User: The target is Arabidopsis thaliana defensin-like protein 242: HEEPKVAPTEELMFAPSNQPRYCRSRQVFDGSCTDRGTPRTTCFLDFLGARSASEMPKNCDCTPQPNNKRLCECSVICTDCCVKN

The starting antibody Fv, with heavy (HC) and light (LC) chains each numbered sequentially, is: VH: QVQLVESGGGVVRPGRSLRLSCAASGFTFSNYSLNWVRQAPGKGLEWVAYINYNGSKKYYRDSVKGRFTISRDDSKNTLYLQMNSLRTEDTAVYYCARANVSTSYRGGRIILDVVWGLGTTVTVSS VL: DIVMTQSPLSLSVTPGEPASISCRSSQSLLTYDGIVMLDWYLQKPGHSPQLLIYLASNRASGVPDRFSGSGSGTEYTLKISRVEAEDVGVYYCMQLLQDPYTFGQGTKLEIK

Backbone model:
Amino acid sequence: HEEPKVAPTEELMFAPSNQPRYCRSRQVFDGSCTDRGTPRTTCFLDFLGARSASEMPKNCDCTPQPNNKRLCECSVICTDCCVKN
Amino acid sequence: QVQLVESGGGVVRPGRSLRLSCAASGFTFSNYSLNWVRQAPGKGLEWVAYINYNGSKKYYRDSVKGRFTISRDDSKNTLYLQMNSLRTEDTAVYYCARANVSTSYRGGRIILDVVWGLGTTVTVSS
Amino acid sequence: DIVMTQSPLSLSVTPGEPASISCRSSQSLLTYDGIVMLDWYLQKPGHSPQLLIYLASNRASGVPDRFSGSGSGTEYTLKISRVEAEDVGVYYCMQLLQDPYTFGQGTKLEIK
């Protein structure tokens, strides 16, 4: 099903040049993935609590960890994107 | 438990400086952004300044920009607000606040959300 | 800046009766993902503010079921189904969609 001729698939993996760059970020917090309702909402609030709307998190995932911790992984707007070449 | 304690308020004349401190405990300080929010006597709440979890981003309301500097020292679990060129309009109770993030249920108790501190009063008058 | 406008600014309620507080924003508070970036706080007399409702409709820990939040877009409502004496204070909505975060003017709730 992976078609080598699907070169547009590789182009679709890249954001258009005019859009902000998003970076995947991970951070460990105390507690379970359902402390704030859904795992997605829990980690969204954790990331927003570490940052602000200027780096608005999205697409958060939560993975339970040992010792009553949770691993949150979200996309955030990167402030150090794009080379100044 | 989660605690924020402000200090450094006082009575000063216009044009002078004060440095506020906010001592934090009960949470992993370096994981969270922090804010200063103020309330003038008999008035509503007004956001003042923000610093993100690692200190790389800082933001100020326009009326204090250039006069106030927010900073954090993670080794001391302390947030600061350096207030220079104070004006009578800066008279307020200043609160330290953790960004709006959910509580922990450790120890079999529901711990309420990040608290605002109790506040420290700044009075700027001639 | 996003302007938050509350109504009423003052409210006098008989114990046991409902109360409703409105908050309007100058622009939509929805994120790209459809999350509503609006919190409600209560400041009781002589105390610092405390979180009541986060993300428009979720009660904070320890907040009684009689408090509820709703709304989307630019219109939001906090309801108290049966006001009790301990509910006295000033209620604030706050947007957290865009820096700087901004508050409504506050709604003072009193008991008749």

Every structure and outcome here is a computed prediction, untested by experiment.

The first mutant pairs HC D113→G with LC I35→F. HC D113 has no stable target contact, while LC I35 rests against target F44. Is the pair likely to strengthen binding?

Model: No, it is probably neutral. The binder shifts, and the phenylalanine in CDR-L1 reaches target T41 as well as F44, while the glycine makes no lasting contact. The starting design remains the current lead.

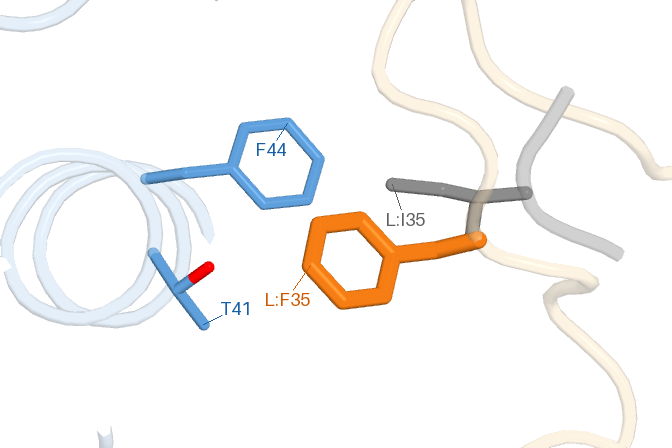
LC I35→F by target T41 and F44, with the binders overlaid, the old side chain gray, the new one orange and target residues blue. Here and below, any dashes link polar atoms that lie close in one sampled model; the text goes by what most predictions agree on, which may be fewer bonds.

User: What would you expect from LC I35→Y alone, at that same contact with target F44?

Model: Probably no change. The tyrosine lies against target T41 and F44 and hydrogen-bonds to T41. However, the pose shifts and HC N31 loses a hydrogen bond to target Q27, which may cancel the benefit.

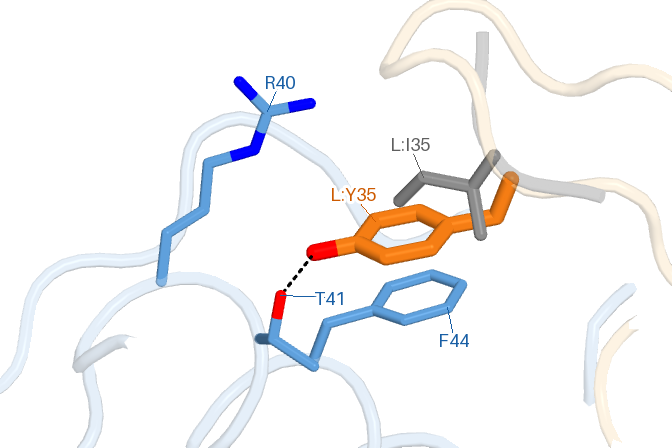
LC I35→Y by target R40, T41 and F44.

User: HC Y32, in CDR-H1, sits against target G49. How is binding affected by HC Y32→H?

Model: Negatively, in the prediction. Histidine only grazes target G49 and A50, and the binder moves. The smaller, more polar ring probably covers this helical surface less well.

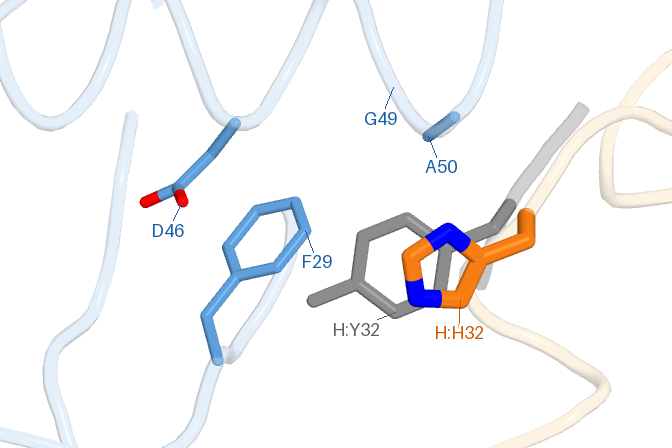
HC Y32→H by target F29, D46, G49 and A50.

User: HC S33 hydrogen-bonds to the target G49 backbone through both its backbone and side chain, and LC L96 brushes target A53. HC S33→G with LC L96→E: gain, loss, or wash?

Model: A large predicted loss. No reliable pose emerges, so contacts cannot explain it, and this mutant alone cannot say which substitution is responsible.

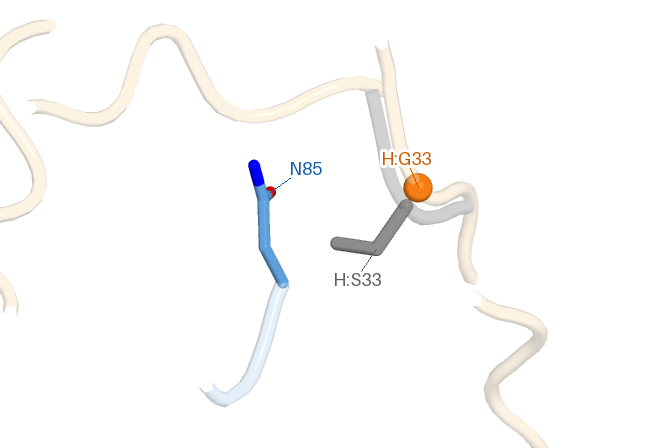
HC S33→G with target N85, binders overlaid.

User: HC K57 contacts target E55 and T79, while HC A99 skims target L48 and G49. Does HC K57→M with HC A99→Y enhance affinity over the current lead?

Model: No, predicted affinity is diminished. In a shifted pose, methionine keeps target T79 but loses E55, and tyrosine hardly reaches G49. Removing a positive charge near the glutamate or adding bulk could be responsible.

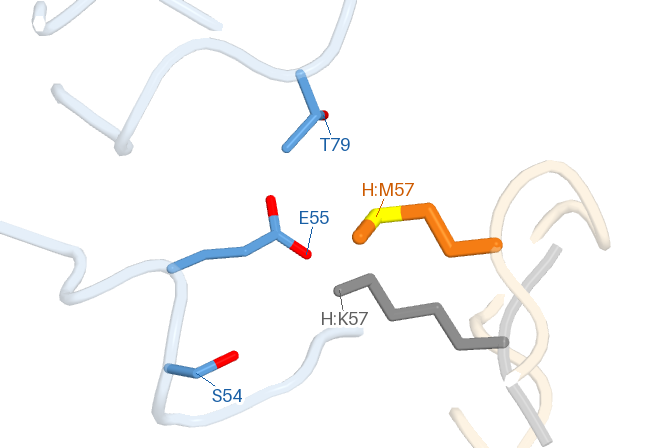
HC K57→M by target S54, E55 and T79.

User: HC S104 has no persistent contact, and LC I35 touches target F44. Is HC S104→D with LC I35→Y likely to strengthen binding?

Model: No, probably neutral. The tyrosine again hydrogen-bonds to target T41 as the pose shifts, and the aspartate finds no stable partner.

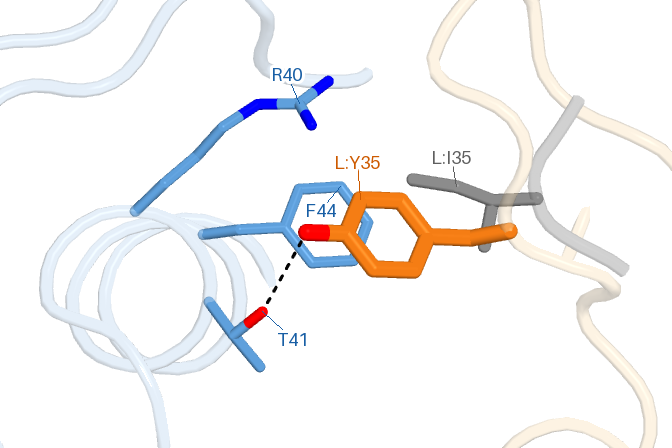
LC I35→Y by target R40, T41 and F44, binders overlaid.

User: What would you expect from HC S33→G alone, given serine's hydrogen bonds to target G49?

Model: It probably strengthens binding, and this mutant becomes the current lead. Glycine keeps the backbone bond to target G49. Elsewhere, HC Y59 and LC D99 engage target S54, and LC Y101 meets target A53. Removing the side chain may let that target loop settle closer. This also implicates LC L96→E in the earlier loss, alone or in combination.

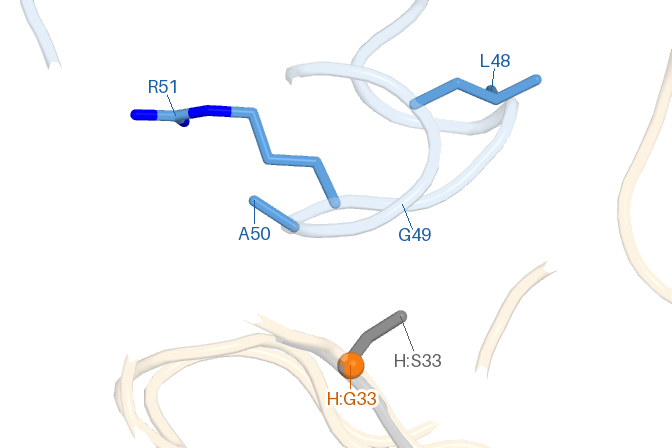
HC S33→G by target L48, G49, A50 and R51.

User: LC Y101, in CDR-L3, now lies against target A53 and hydrogen-bonds to its backbone. How is binding affected by LC Y101→W?

Model: Negatively, as modelled. Tryptophan holds no steady contact, the binder moves, and HC Y50 loses contacts with target R51 and S52. The bigger ring, lacking a hydroxyl, seems a poor fit for this loop.

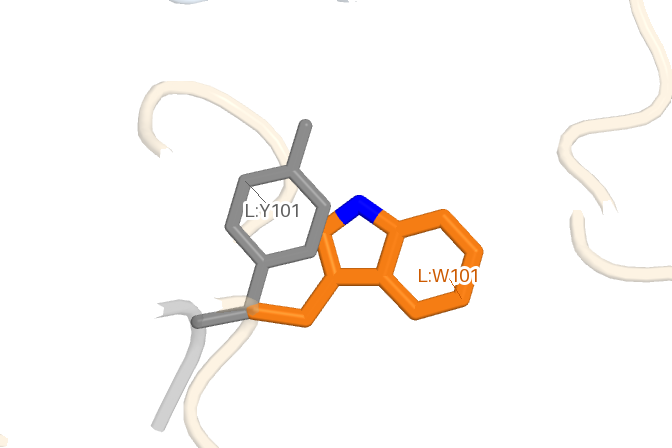
LC Y101→W, binders overlaid, with no target residue near enough to draw.

User: HC S104 now touches target D35, and LC L55 grazes target F44 and L45. HC S104→N with LC L55→W: gain, loss, or wash?

Model: A large computed loss, with no dependable pose. Tryptophan might crowd the target helix, but neither substitution is tested alone.

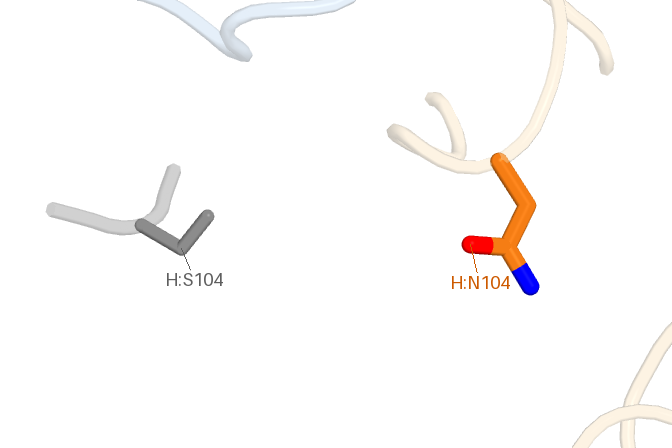
HC S104→N, binders overlaid, with no target residue near enough to draw.

User: HC V101, in CDR-H3, rests on target G49. Does HC V101→P enhance affinity over the current lead?

Model: No, predicted affinity is comparable. Proline meets target L45 instead. HC N100 gains contacts with target L48 while HC S102 loses a hydrogen bond to target R36, suggesting an even trade.

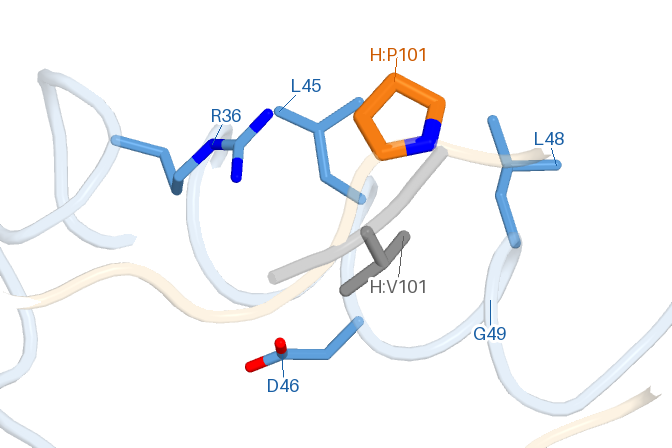
HC V101→P by target R36, L45, D46, L48 and G49.

User: LC I35 still contacts target F44. With HC G33 in place, is LC I35→Y likely to strengthen binding?

Model: Yes, likely, and it joins the current lead. The ring covers target T41 and F44, with a hydrogen bond to T41. This time the pose holds and no other contacts are lost, which may explain why a previously neutral substitution helps.

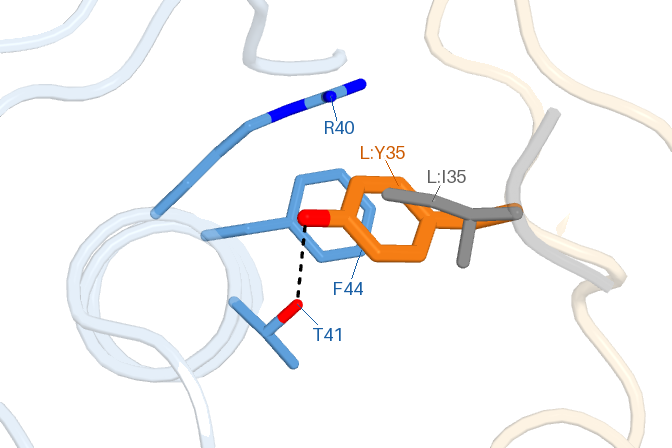
LC I35→Y by target R40, T41 and F44.

User: HC N31 hydrogen-bonds to target Q27 and V28 and touches F29, while LC Q98 brushes target A53. What would you expect from HC N31→V with LC Q98→V?

Model: Probably no change. HC V31 loses the side-chain hydrogen bonds but keeps its backbone bond to target Q27 and its contact with F29, which may suffice on this strand. LC V98 still only brushes target A53.

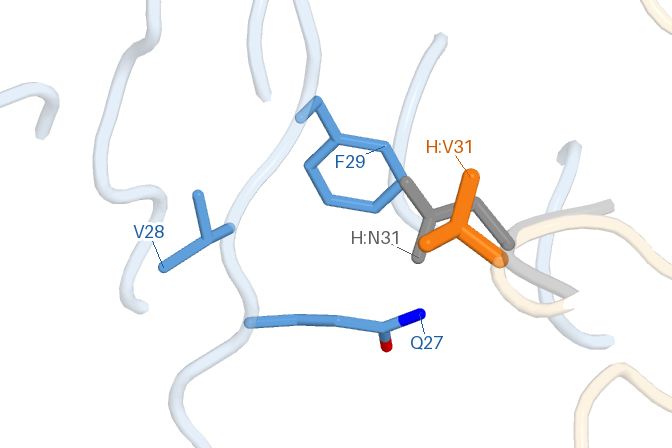
HC N31→V by target Q27, V28 and F29.

User: HC D113 now forms a salt bridge with target R36. How is binding affected by HC D113→W?

Model: Negatively, by prediction. Tryptophan lies against target R36 and L45, but the charge pair disappears and HC N31 loses hydrogen bonds to target Q27 and V28. The added packing apparently cannot compensate.

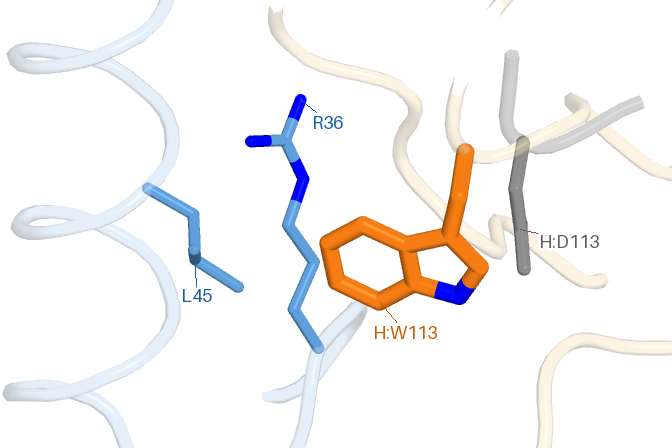
HC D113→W by target R36 and L45.

User: LC D33 makes a salt bridge and a backbone hydrogen bond with target R40, touches K58 and bonds to the N59 backbone. LC D33→G: gain, loss, or wash?

Model: A large predicted loss. The pose shifts, leaving glycine only grazing target P4 and K5. The aspartate probably anchors CDR-L1 to this basic patch, and glycine may also loosen the loop.

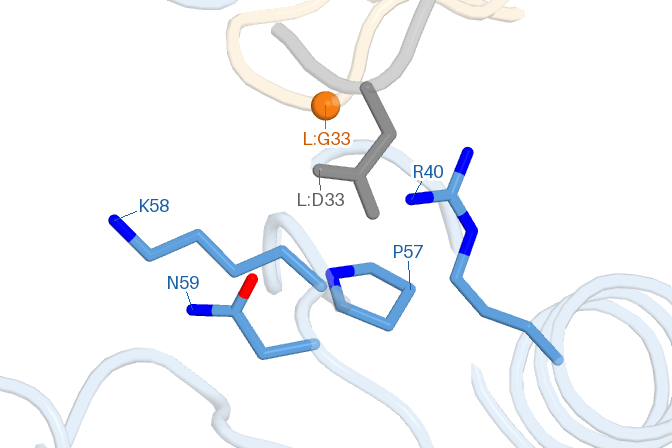
LC D33→G with target R40, P57, K58 and N59.

User: At that same patch, does LC D33→Y enhance affinity over the current lead?

Model: No, modelled affinity is diminished, though less than with glycine. Tyrosine contacts target R40, K58 and N59 and hydrogen-bonds to N59, but makes no salt bridge. Filling the space seems only a partial replacement for the charge.

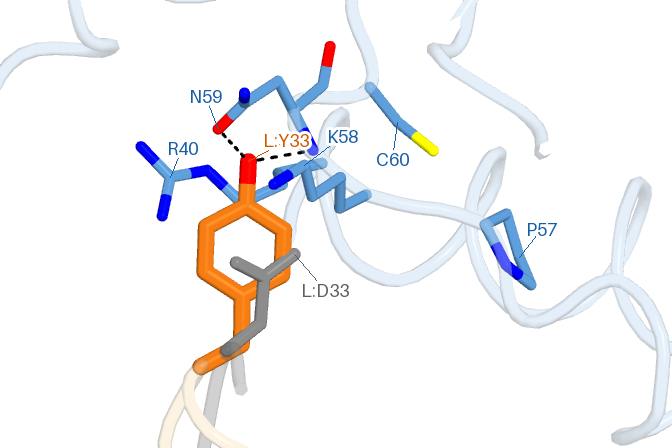
LC D33→Y by target R40, P57, K58, N59 and C60.

User: LC Y35 covers target T41 and F44 and hydrogen-bonds to T41. Is LC Y35→F likely to strengthen binding?

Model: No, it probably weakens it. Phenylalanine keeps the packing but loses the hydrogen bond, suggesting that the hydroxyl matters. Some bonds to the target's R51–S54 loop also disappear.

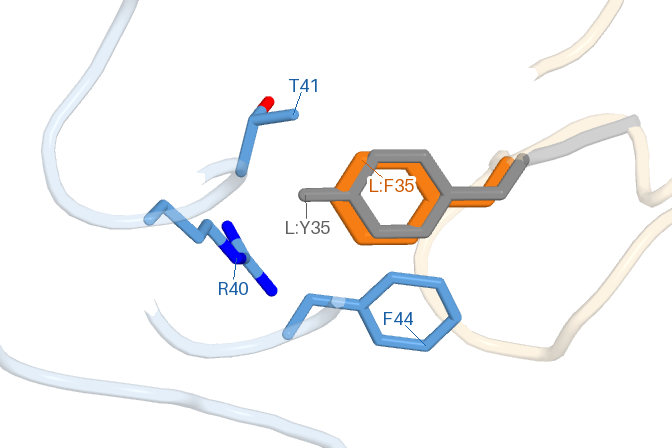
LC Y35→F by target R40, T41 and F44.

User: HC N100 hydrogen-bonds to target R36, and LC L97 skims target A53 and M56. What would you expect from HC N100→T with LC L97→F?

Model: Probably slightly stronger binding, so both join the current lead. Threonine settles against target L48 and G49, while phenylalanine remains peripheral. HC T103 gains a hydrogen bond to target R70, and HC L112 meets target R36. CDR-H3 may fit better, but neither substitution can take sole credit.

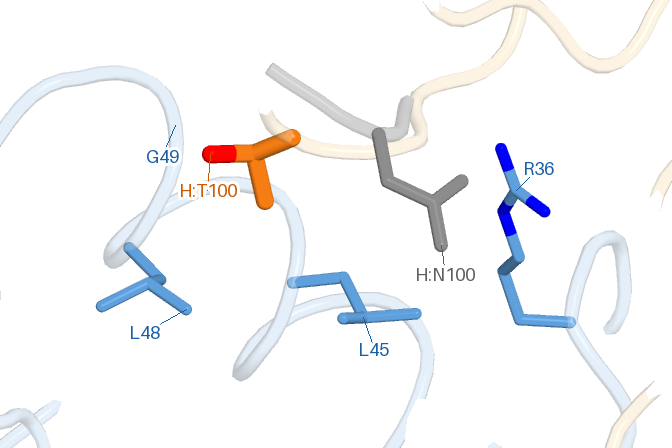
HC N100→T by target R36, L45, L48 and G49.

User: Which design is best overall, and what does this target want from a binder?

Model: The best carries HC S33→G, HC N100→T, LC I35→Y and LC L97→F: VH: QVQLVESGGGVVRPGRSLRLSCAASGFTFSNYGLNWVRQAPGKGLEWVAYINYNGSKKYYRDSVKGRFTISRDDSKNTLYLQMNSLRTEDTAVYYCARATVSTSYRGGRIILDVVWGLGTTVTVSS VL: DIVMTQSPLSLSVTPGEPASISCRSSQSLLTYDGYVMLDWYLQKPGHSPQLLIYLASNRASGVPDRFSGSGSGTEYTLKISRVEAEDVGVYYCMQLFQDPYTFGQGTKLEIK

It is predicted to bind far better than the starting design, with moderate confidence in its interface.

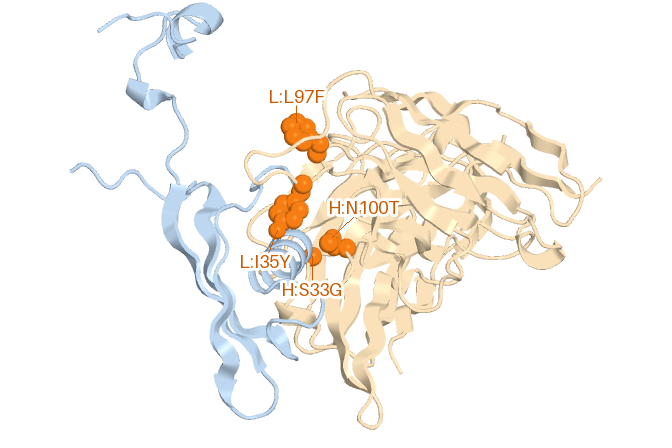
The final complex, with the target pale blue, the binder pale orange and changed side chains as orange spheres.

The predictions favor a close backbone approach to target G49, with glycine at HC 33 beside tyrosine at HC 32. In CDR-L1, they favor tyrosine at LC 35, offering a ring to target F44 and a hydroxyl to T41. They also favor aspartate at LC 33 near target K58 and N59, although its salt bridge to R40 is absent from the final model.

The target's A50–S54 stretch is held by packing and hydrogen bonds from HC Y50, HC Y53 and LC Y101, plus hydrogen bonds from LC D99. CDR-H3 covers target D35, R36 and L48. HC N31 meets target Q27–F29, where valine also appears tolerated.

The predictions disfavor histidine at HC 32, phenylalanine in place of LC Y35, glycine or tyrosine at LC 33, and tryptophan at LC 101 or HC 113. LC L96→E, LC L55→W, HC S104→N, HC K57→M and HC A99→Y warrant caution, though each appears only in a pair.